Scientist: The target is the bacterial long-chain acyl-CoA thioesterase FadM: MNEIGLDVIVRSTEIDVNAHVNNAKFVEYLEWGREEWYDRNALPYDRLESMGMATVTVNVNVNYRSECRQGEVLTIVTRPERMGRTSFAFRQEIRKADGSVAVDAVVTLVTIDTTTRKPRPVPAELAAALTT

The starting design is an 89-residue minibinder: SRERVREIAREIERYAQTELENPRAYSYIYDYISLIEEASSATPEEALRLLREARDVAEEAYREGMLSDKDYEEARDALAEAVRLVEAE

Predicted structure:
């Protein structure tokens, strides 16, 4: 199955004044997880661009379940949730070392043509990766 | 008018951002939004084809339990209005 994990170590620049990972930083971790998913499927952003397409995030639905602190190793898990005609979605989790889920999310993206900036069908290479 | 058809797509998006119960439905909703937007600038025959396809996507989402009865009814009614506007041309 096309589930991809990315390990990160929470660094001091990523915590707020309450010594917890900033909510916005969790959203950034989710983006890093999606980038890793693309890379591991041989679809880095520059290859997508060479195909004349880009992805645009149109919705991020995030649940913050528990706090994470500096020095924790977190795993950003990314897997396809759905592939549509011009859209697709990932289900993502940020897991602690003990296996508990600190953050879960559903992220919806639209595939666009980089010239027209209009929605376009999900290209075949991306569709294959999303449905594997 | 076709400007009104395009506005229907925006209204669907706004409804999804404020009222949608199930975030798993977003990818279905963006599929039929894009079909409505494309229909707003297509020939009448092509626009009707695109709008029928949009209705099929909304029906699929409902059949798969991704849209509540209320959310599906909103999408169905909006799509019906878009069809009527194109047919009036």
């Amino acid at each position: 199955m096309n589930e991809i994990g990315l390990d990160v170590i929470v660094r001091s620049t990523e915590i707020d004044v309450n010594a917890h990972v900033n909510n916005a930083k969790f959203v950034e971790y989710l983006e890093w997880g999606r980038e890793e998913w693309y890379d591991r499927n041989a679809l880095p952003y520059d290859r997508l661009e060479s195909m004349g397409m880009a992805t645009v995030t149109v919705n991020v639905n995030v649940n913050y379940r528990s706090e994470c602190r500096q020095g924790e190793v977190l795993t950003i898990v990314t897997r396809p949730e759905r592939m549509g005609r011009t859209s697709f979605a990932f289900r993502q989790e940020i897991r602690k070392a003990d296996g508990s889920v600190a953050v879960d999310a559903v992220v919806t993206l639209v595939t666009i043509d980089t010239t027209t900036r209009k929605p376009r069908p999900v290209p075949a290479e991306l569709a294959a990766a999303l449905t594997t | 008018s076709r400007e009104r058809v395009r506005e229907i797509a925006r209204e669907i998006e706004r409804y999804a951002q404020t009222e949608l119960e199930n975030p798993r439905a977003y990818s279905y909703i963006y599929d039929y939004i894009s079909l409505i937007e494309e229909a707003s600038s297509a020939t009448p025959e092509e626009a009707l084809r695109l709008l029928r396809e949009a209705r099929d996507v909304a029906e699929e989402a409902y059949r798969e339990g991704m849209l509540s009865d209320k959310d599906y009814e909103e999408a169905r009614d909006a799509l019906a209005e878009a069809v009527r506007l194109v047919e009036a041309e």

Where do they meet?

Colleague: Mainly along the binder's second helix. It lies across target strands bearing Val58, Asn59, Asn61, Glu81, Arg82, Ser87, Thr108 and Val110, and reaches loops containing Gly84 to Thr86, Lys118 and Pro119. Every structure and effect here is a computed prediction, with nothing measured in a lab.

Scientist: Binder Arg24 forms a salt bridge with target Glu81, close to the like-charged Arg91. Would the Arg24→Phe variant be predicted to bind less well than the starting design?

Colleague: Yes, far less well. The prediction no longer places the binder reliably. Phenylalanine cannot pair with Glu81, and that loss probably outweighs any relief from repulsion by Arg91.

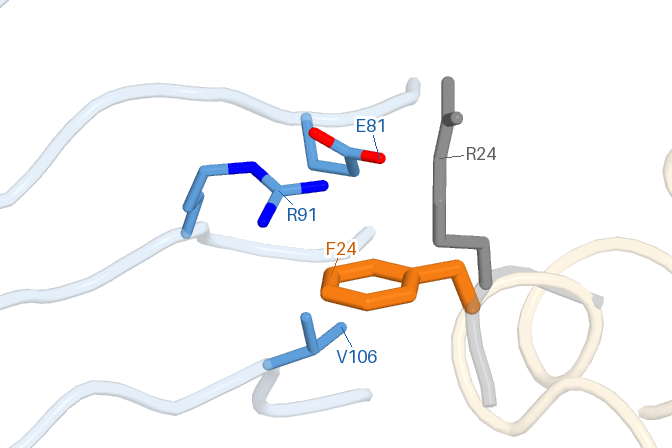
Arg24→Phe overlaid on the earlier pose near target Glu81, Arg91 and Val106, with the old side chain gray, the new one orange and target residues blue. These views use one predicted model apiece and draw its polar contacts as dashes; the text follows the consensus of the predictions, so the two can differ.

Scientist: Binder Ser34 hydrogen-bonds to target Thr86 and rests against Pro119. Should I expect Ser34→Asn to boost binding?

Colleague: Yes, a large boost is predicted, and this variant becomes the incumbent, the design to beat. Asparagine keeps the same partners, so the contacts alone don't explain the gain. Its longer amide side chain may span the gap to these loops more comfortably.

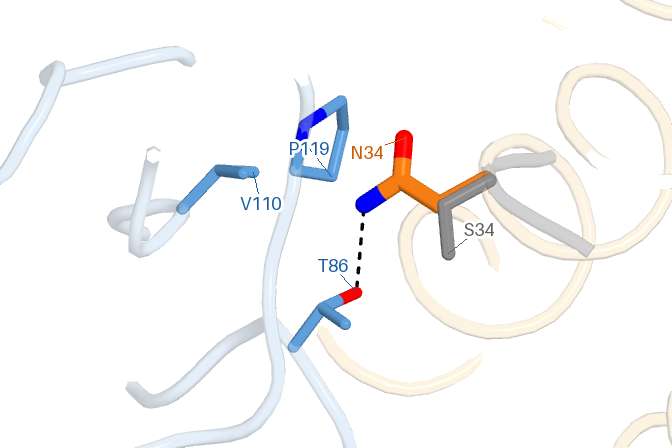
Ser34→Asn with target Thr86, Val110 and Pro119.

Scientist: Binder Glu38 makes a salt bridge to target Arg85. Is the Glu38→Arg variant a stronger predicted binder than the incumbent?

Colleague: No, much weaker, with no dependable binding arrangement. Reversing the charge presumably turns attraction to Arg85 into repulsion.

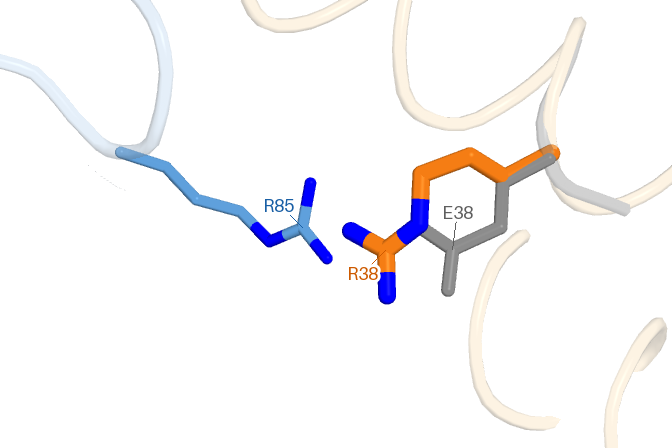
Glu38→Arg overlaid on the earlier pose beside target Arg85.

Scientist: Binder Leu35 lies against that same Arg85. Is Leu35→Ala likely to hurt the interaction?

Colleague: Yes, it likely does. Alanine only grazes Arg85, and binder Glu53 loses its salt bridge to that residue, although binder Asp31 gains a hydrogen bond to target Thr86. Arginine has a hydrocarbon stem beneath its charged tip, and leucine may support it in a way a methyl group cannot.

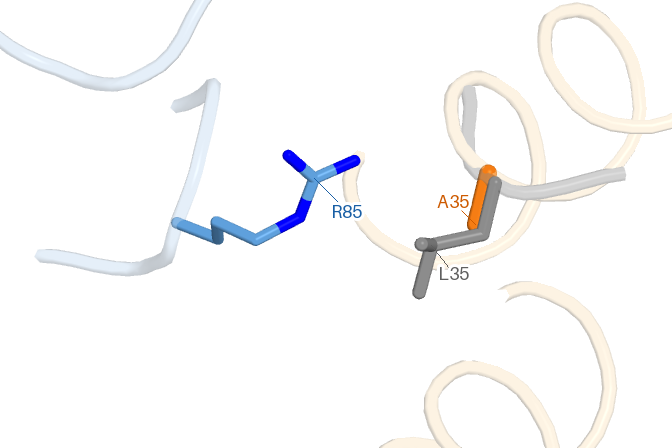
Leu35→Ala beside target Arg85.

Scientist: Would Leu35→Asp, at the same contact with Arg85, be expected to bind less well than the incumbent?

Colleague: Yes, far less well, even though the aspartate forms a salt bridge with Arg85. The charge pair apparently cannot replace leucine's nonpolar packing. It may also crowd negative charge between binder Asp31 and Glu38.

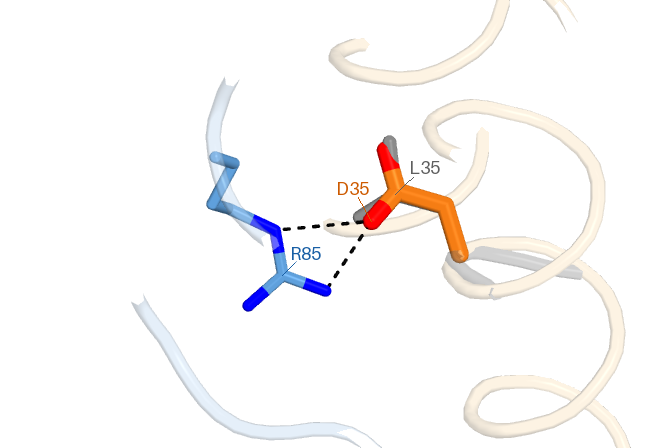
Leu35→Asp beside target Arg85.

Scientist: In the incumbent, binder Tyr26 packs against target Asn59 and Thr108. Should I expect a boost from Tyr26→Glu?

Colleague: No, expect a steep decline, and the modelled placement becomes uncertain. This patch of strand is uncharged, so a carboxylate would probably give up water without finding an opposite charge.

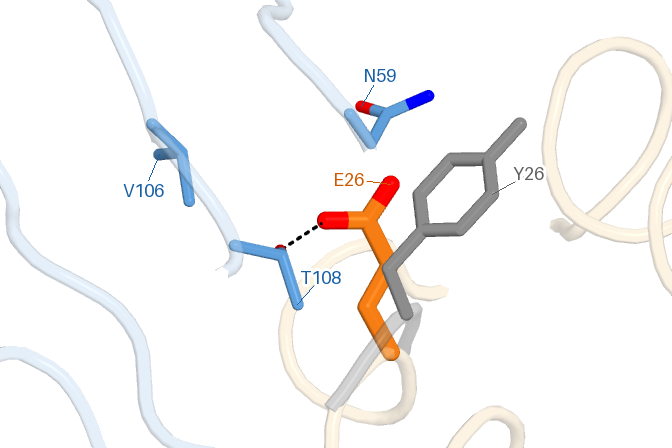
Tyr26→Glu with target Asn59, Val106 and Thr108.

Scientist: Binder Leu35 and Glu38 both engage target Arg85, by packing and by charge respectively. Is the variant with Leu35→Phe and Glu38→Gln predicted to be stronger?

Colleague: No, much weaker, and no convincing complex emerges. The ring may fit poorly, and glutamine cannot make the salt bridge, but I can't divide the blame between them.

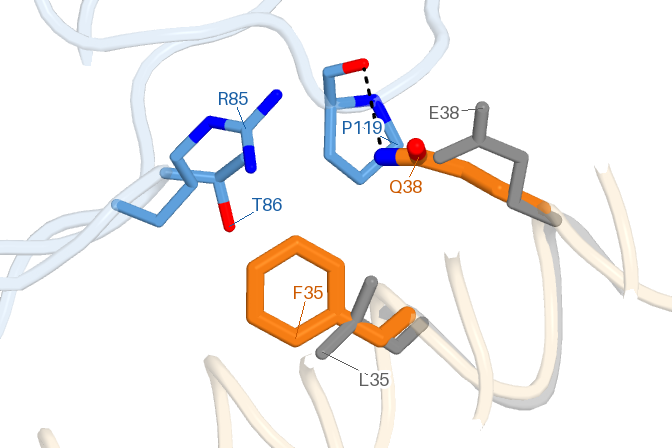
Leu35→Phe and Glu38→Gln with target Arg85, Thr86 and Pro119.

Scientist: Glu53, on the binder's third helix, also forms a salt bridge with Arg85. Is Glu53→Asp likely to hurt?

Colleague: No, the predicted interaction stays about the same, and the incumbent stands. The shorter aspartate makes no lasting contact with the target. That bridge seems dispensable, perhaps because binder Glu38 already pairs with Arg85.

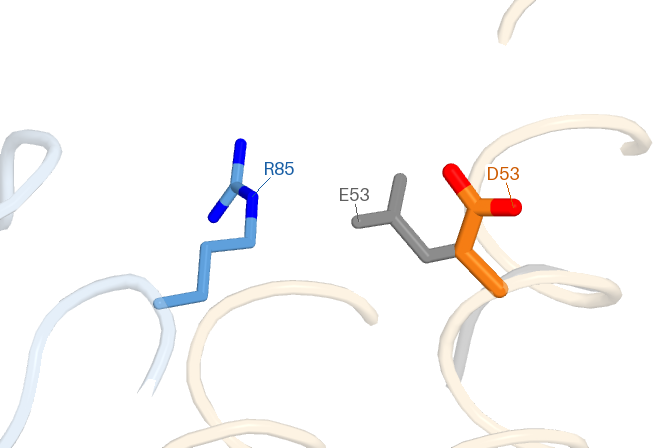
Glu53→Asp near target Arg85.

Scientist: Binder Tyr30 covers target Val58 and Val110. Would Tyr30→Ala bind less well in the prediction?

Colleague: Yes, less well. Alanine just brushes target Ser87, Thr108 and Val110. The valines offer a hydrophobic surface, and removing the ring probably leaves it poorly covered.

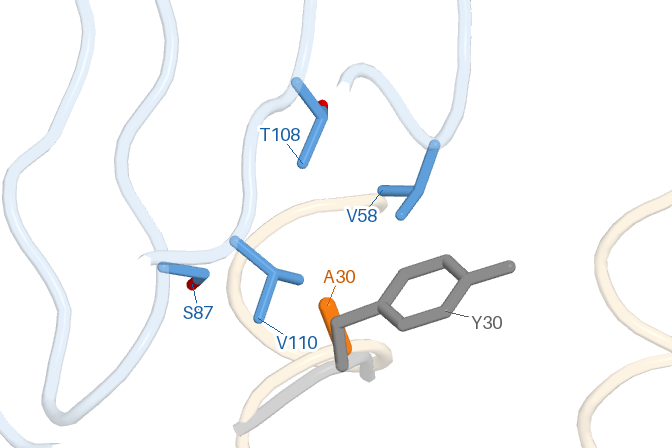
Tyr30→Ala with target Val58, Ser87, Thr108 and Val110.

Scientist: Back at binder Leu35, against target Arg85, should I expect Leu35→Lys to boost binding?

Colleague: No, expect a severe decline, with no trustworthy placement. Lysine has a hydrocarbon stem, but its positive tip probably repels Arg85. Since aspartate also fares badly, this spot seems to prefer a nonpolar side chain to either charge.

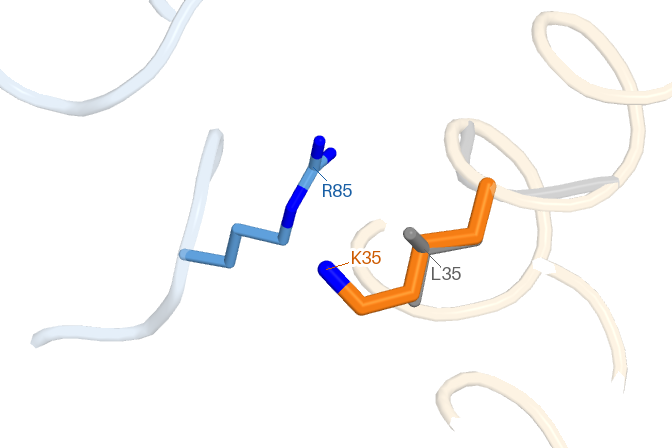
Leu35→Lys overlaid on the earlier pose beside target Arg85.

Scientist: Glu53→Gln neutralizes the binder's third-helix salt bridge partner for Arg85. Is that variant a stronger predicted binder?

Colleague: No, about equivalent, so Glu53 stays. Glutamine makes only glancing contact with Arg85. Together with the aspartate result, this suggests that neither length nor charge matters much here.

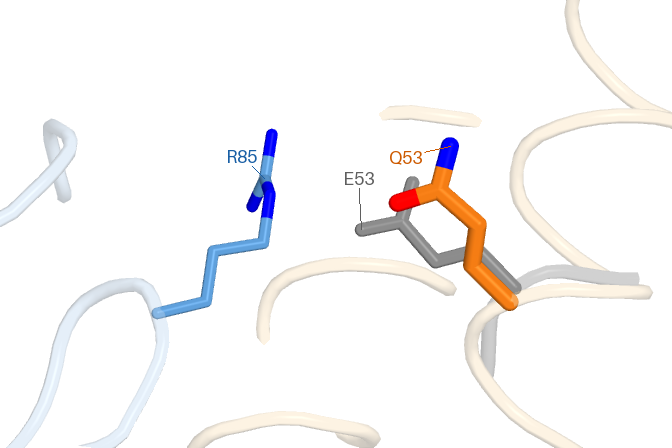
Glu53→Gln near target Arg85.

Scientist: Binder Tyr26 sits on target Asn59 and Thr108, and Leu35 on Arg85. Is combining Tyr26→His with Leu35→Asp likely to hurt?

Colleague: Yes, the predicted harm is large. Histidine keeps both packing partners and hydrogen-bonds to Asn59, while aspartate again pairs with Arg85. Leu35→Asp is very damaging alone and could account for this, so histidine's own effect remains unclear.

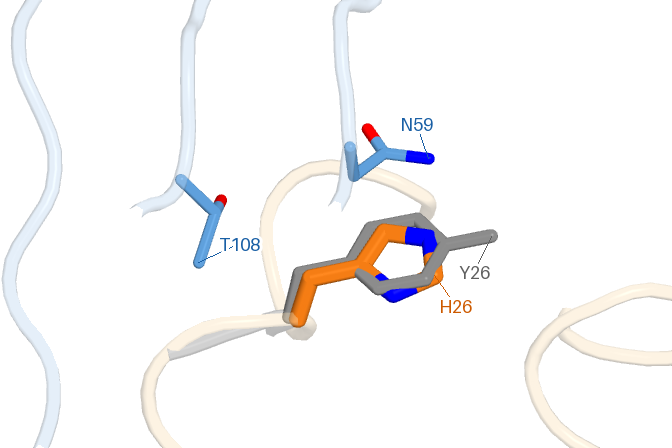
Tyr26→His with target Asn59 and Thr108.

Scientist: Next to Tyr30, which covers the target's valines, binder Asp31 forms a salt bridge with target Arg82 and packs against Gly84 and Arg85. It also hydrogen-bonds to the backbone of Arg85, Thr86 and Ser87, and to the Ser87 side chain. Would Tyr30→Leu with Asp31→Thr be expected to bind less well?

Colleague: Yes, far less well, and the binder finds no reliable position. A carboxylate suits a loop presenting backbone NH groups, and neutral threonine is unlikely to reproduce that network. Leucine may also cover the valines less fully, but the effects aren't separated.

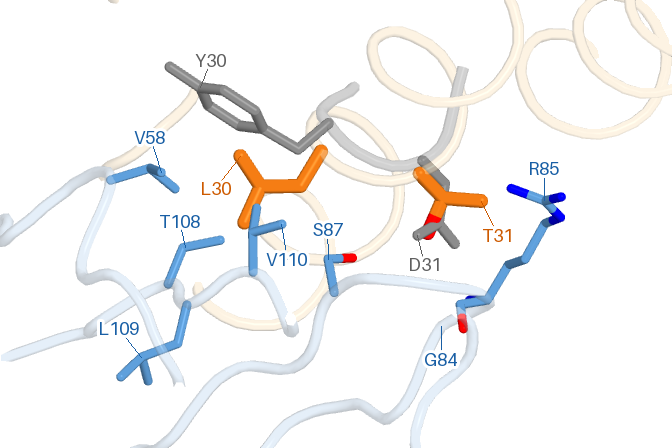
Tyr30→Leu and Asp31→Thr overlaid on the earlier pose, with target Val58, Gly84, Arg85, Ser87, Thr108 and Val110.

Scientist: Neither binder Ser41, on the second helix, nor Arg49, on the third, touches the target consistently. Should I expect a boost from Ser41→Asp with Arg49→Glu?

Colleague: Yes, a boost is likely, and both substitutions enter the incumbent. Asp41 forms a salt bridge with target Lys118, while Glu49 still has no regular contact. The bridge is a plausible cause, but both changes make the binder more negative toward a site rich in positive residues, so neither earns sole credit.

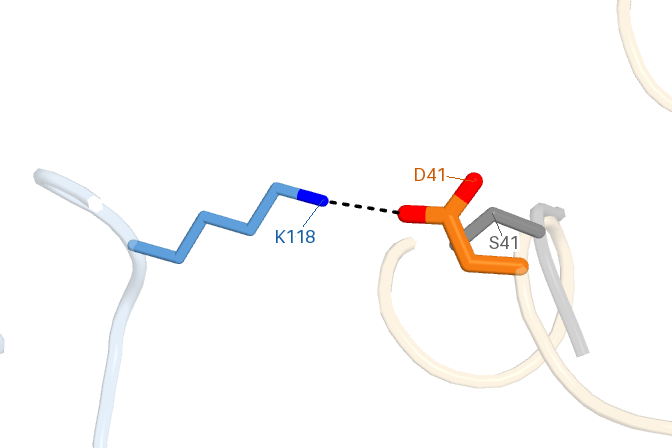
Ser41→Asp beside target Lys118.

Scientist: Binder Tyr26 still rests on target Asn59 and Thr108. Is the Tyr26→Met variant a stronger predicted binder than this new incumbent?

Colleague: Yes, stronger, and it takes over. Methionine packs against the same residues, and Gln17, on the binder's first helix, gains hydrogen bonds to target Asn59 and the Val58 backbone. A flexible, uncharged side chain may preserve the packing while letting that helix settle closer.

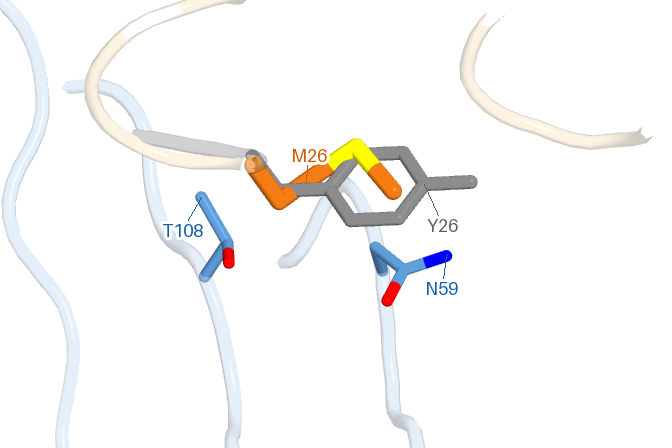
Tyr26→Met with target Asn59 and Thr108.

Scientist: Binder Arg24 packs and pairs with target Glu81 near Arg91, and Tyr30 lies over Val58 and Val110. Is Arg24→Tyr with Tyr30→Leu likely to hurt?

Colleague: Yes, it likely hurts badly, leaving the modelled complex in doubt. As with phenylalanine, an aromatic residue at 24 forfeits the Glu81 salt bridge, which may be explanation enough. Tyr30→Leu appears only alongside other substitutions, so its share is unknown.

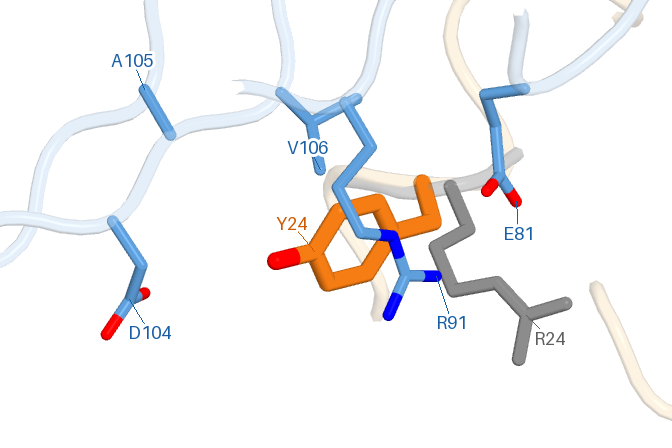
Arg24→Tyr overlaid on the earlier pose, with target Glu81, Arg91 and Val106.

Scientist: Binder Met26 contacts target Asn59 and Thr108, while Asp31 engages Arg82 and the stretch from Gly84 to Ser87. Would Met26→Ile with Asp31→Phe be predicted to bind less well?

Colleague: Yes, far less well, with no credible docking arrangement. Phenylalanine is bulky and can supply neither aspartate's charge nor its hydrogen bonds, making it the likelier culprit. Branched isoleucine could also fit poorly, but this pairing can't tell us.

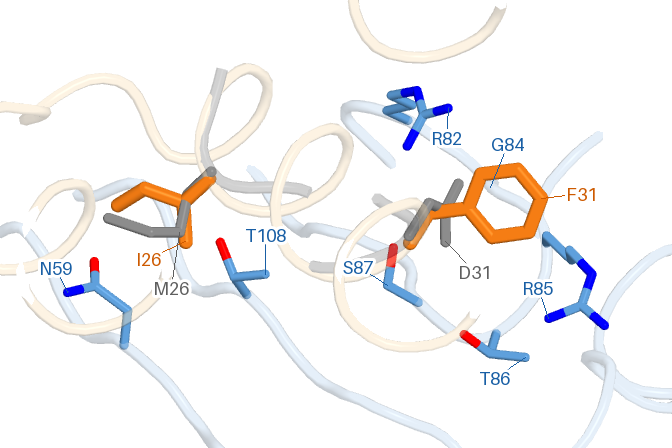
Met26→Ile and Asp31→Phe overlaid on the earlier pose, with target Asn59, Thr108, Arg82 and Gly84 to Ser87.

Scientist: Binder Asn34 hydrogen-bonds to target Thr86 and touches Pro119. With the other substitutions now in place, should I expect Asn34→Ser to boost binding?

Colleague: No, expect a decline. Serine keeps both partners and adds a hydrogen bond to target Arg85, while binder Glu53 loses its bridge there. That bridge looks dispensable in other variants, so the contacts don't readily explain the drop. Still, asparagine comes out ahead in both backgrounds.

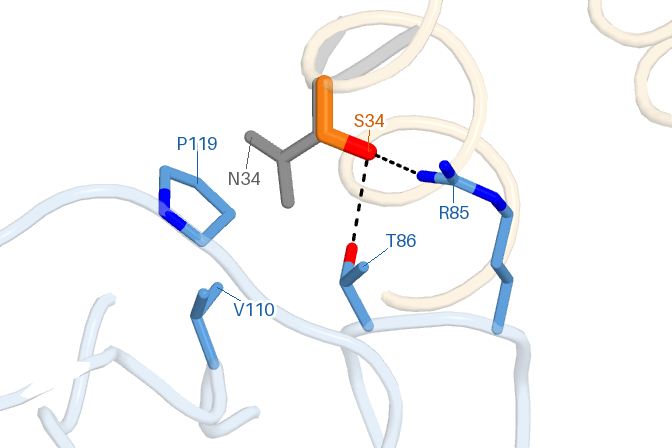
Asn34→Ser with target Arg85, Thr86, Val110 and Pro119.

Scientist: Which design is best overall?

Colleague: The one carrying Tyr26→Met, Ser34→Asn, Ser41→Asp and Arg49→Glu. Its interface is confidently modelled, and it is predicted to bind far better than the starting design: SRERVREIAREIERYAQTELENPRAMSYIYDYINLIEEASDATPEEALELLREARDVAEEAYREGMLSDKDYEEARDALAEAVRLVEAE

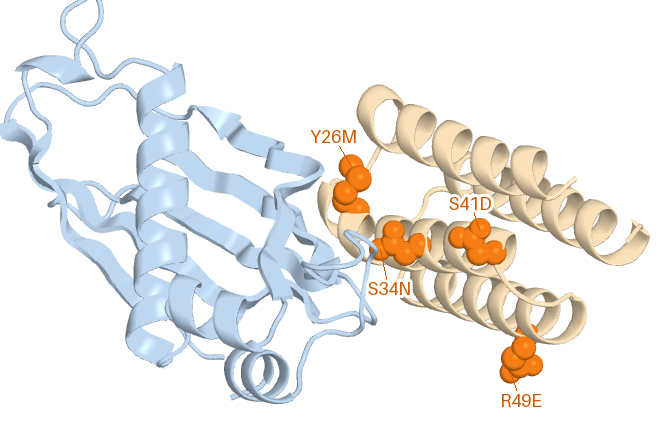
The final complex, with the target pale blue, the binder pale orange and side chains that differ from the start as orange spheres.

Scientist: What does this target want from a binder?

Colleague: The predictions favor a helix with well-placed charges: Arg24 facing target Glu81, Glu38 facing Arg85, and Asp31 meeting Arg82 and the adjoining loop backbone, though Asp31 is only ever changed in combination. Asp41 near target Lys118 is favored together with Glu49, whereas position 53 tolerates a shorter or neutral residue.

Between those charges, they favor methionine at binder position 26 over Asn59 and Thr108, a large side chain like tyrosine at 30 over the valines, asparagine at 34 beside Thr86 and Pro119, and leucine at 35 against Arg85.

They argue against an aromatic at 24, glutamate at 26, alanine at 30 or 35, either charge at 35, and a positive charge at 38. Even beside a target arginine, a new salt bridge can be predicted to cost more in packing than it returns.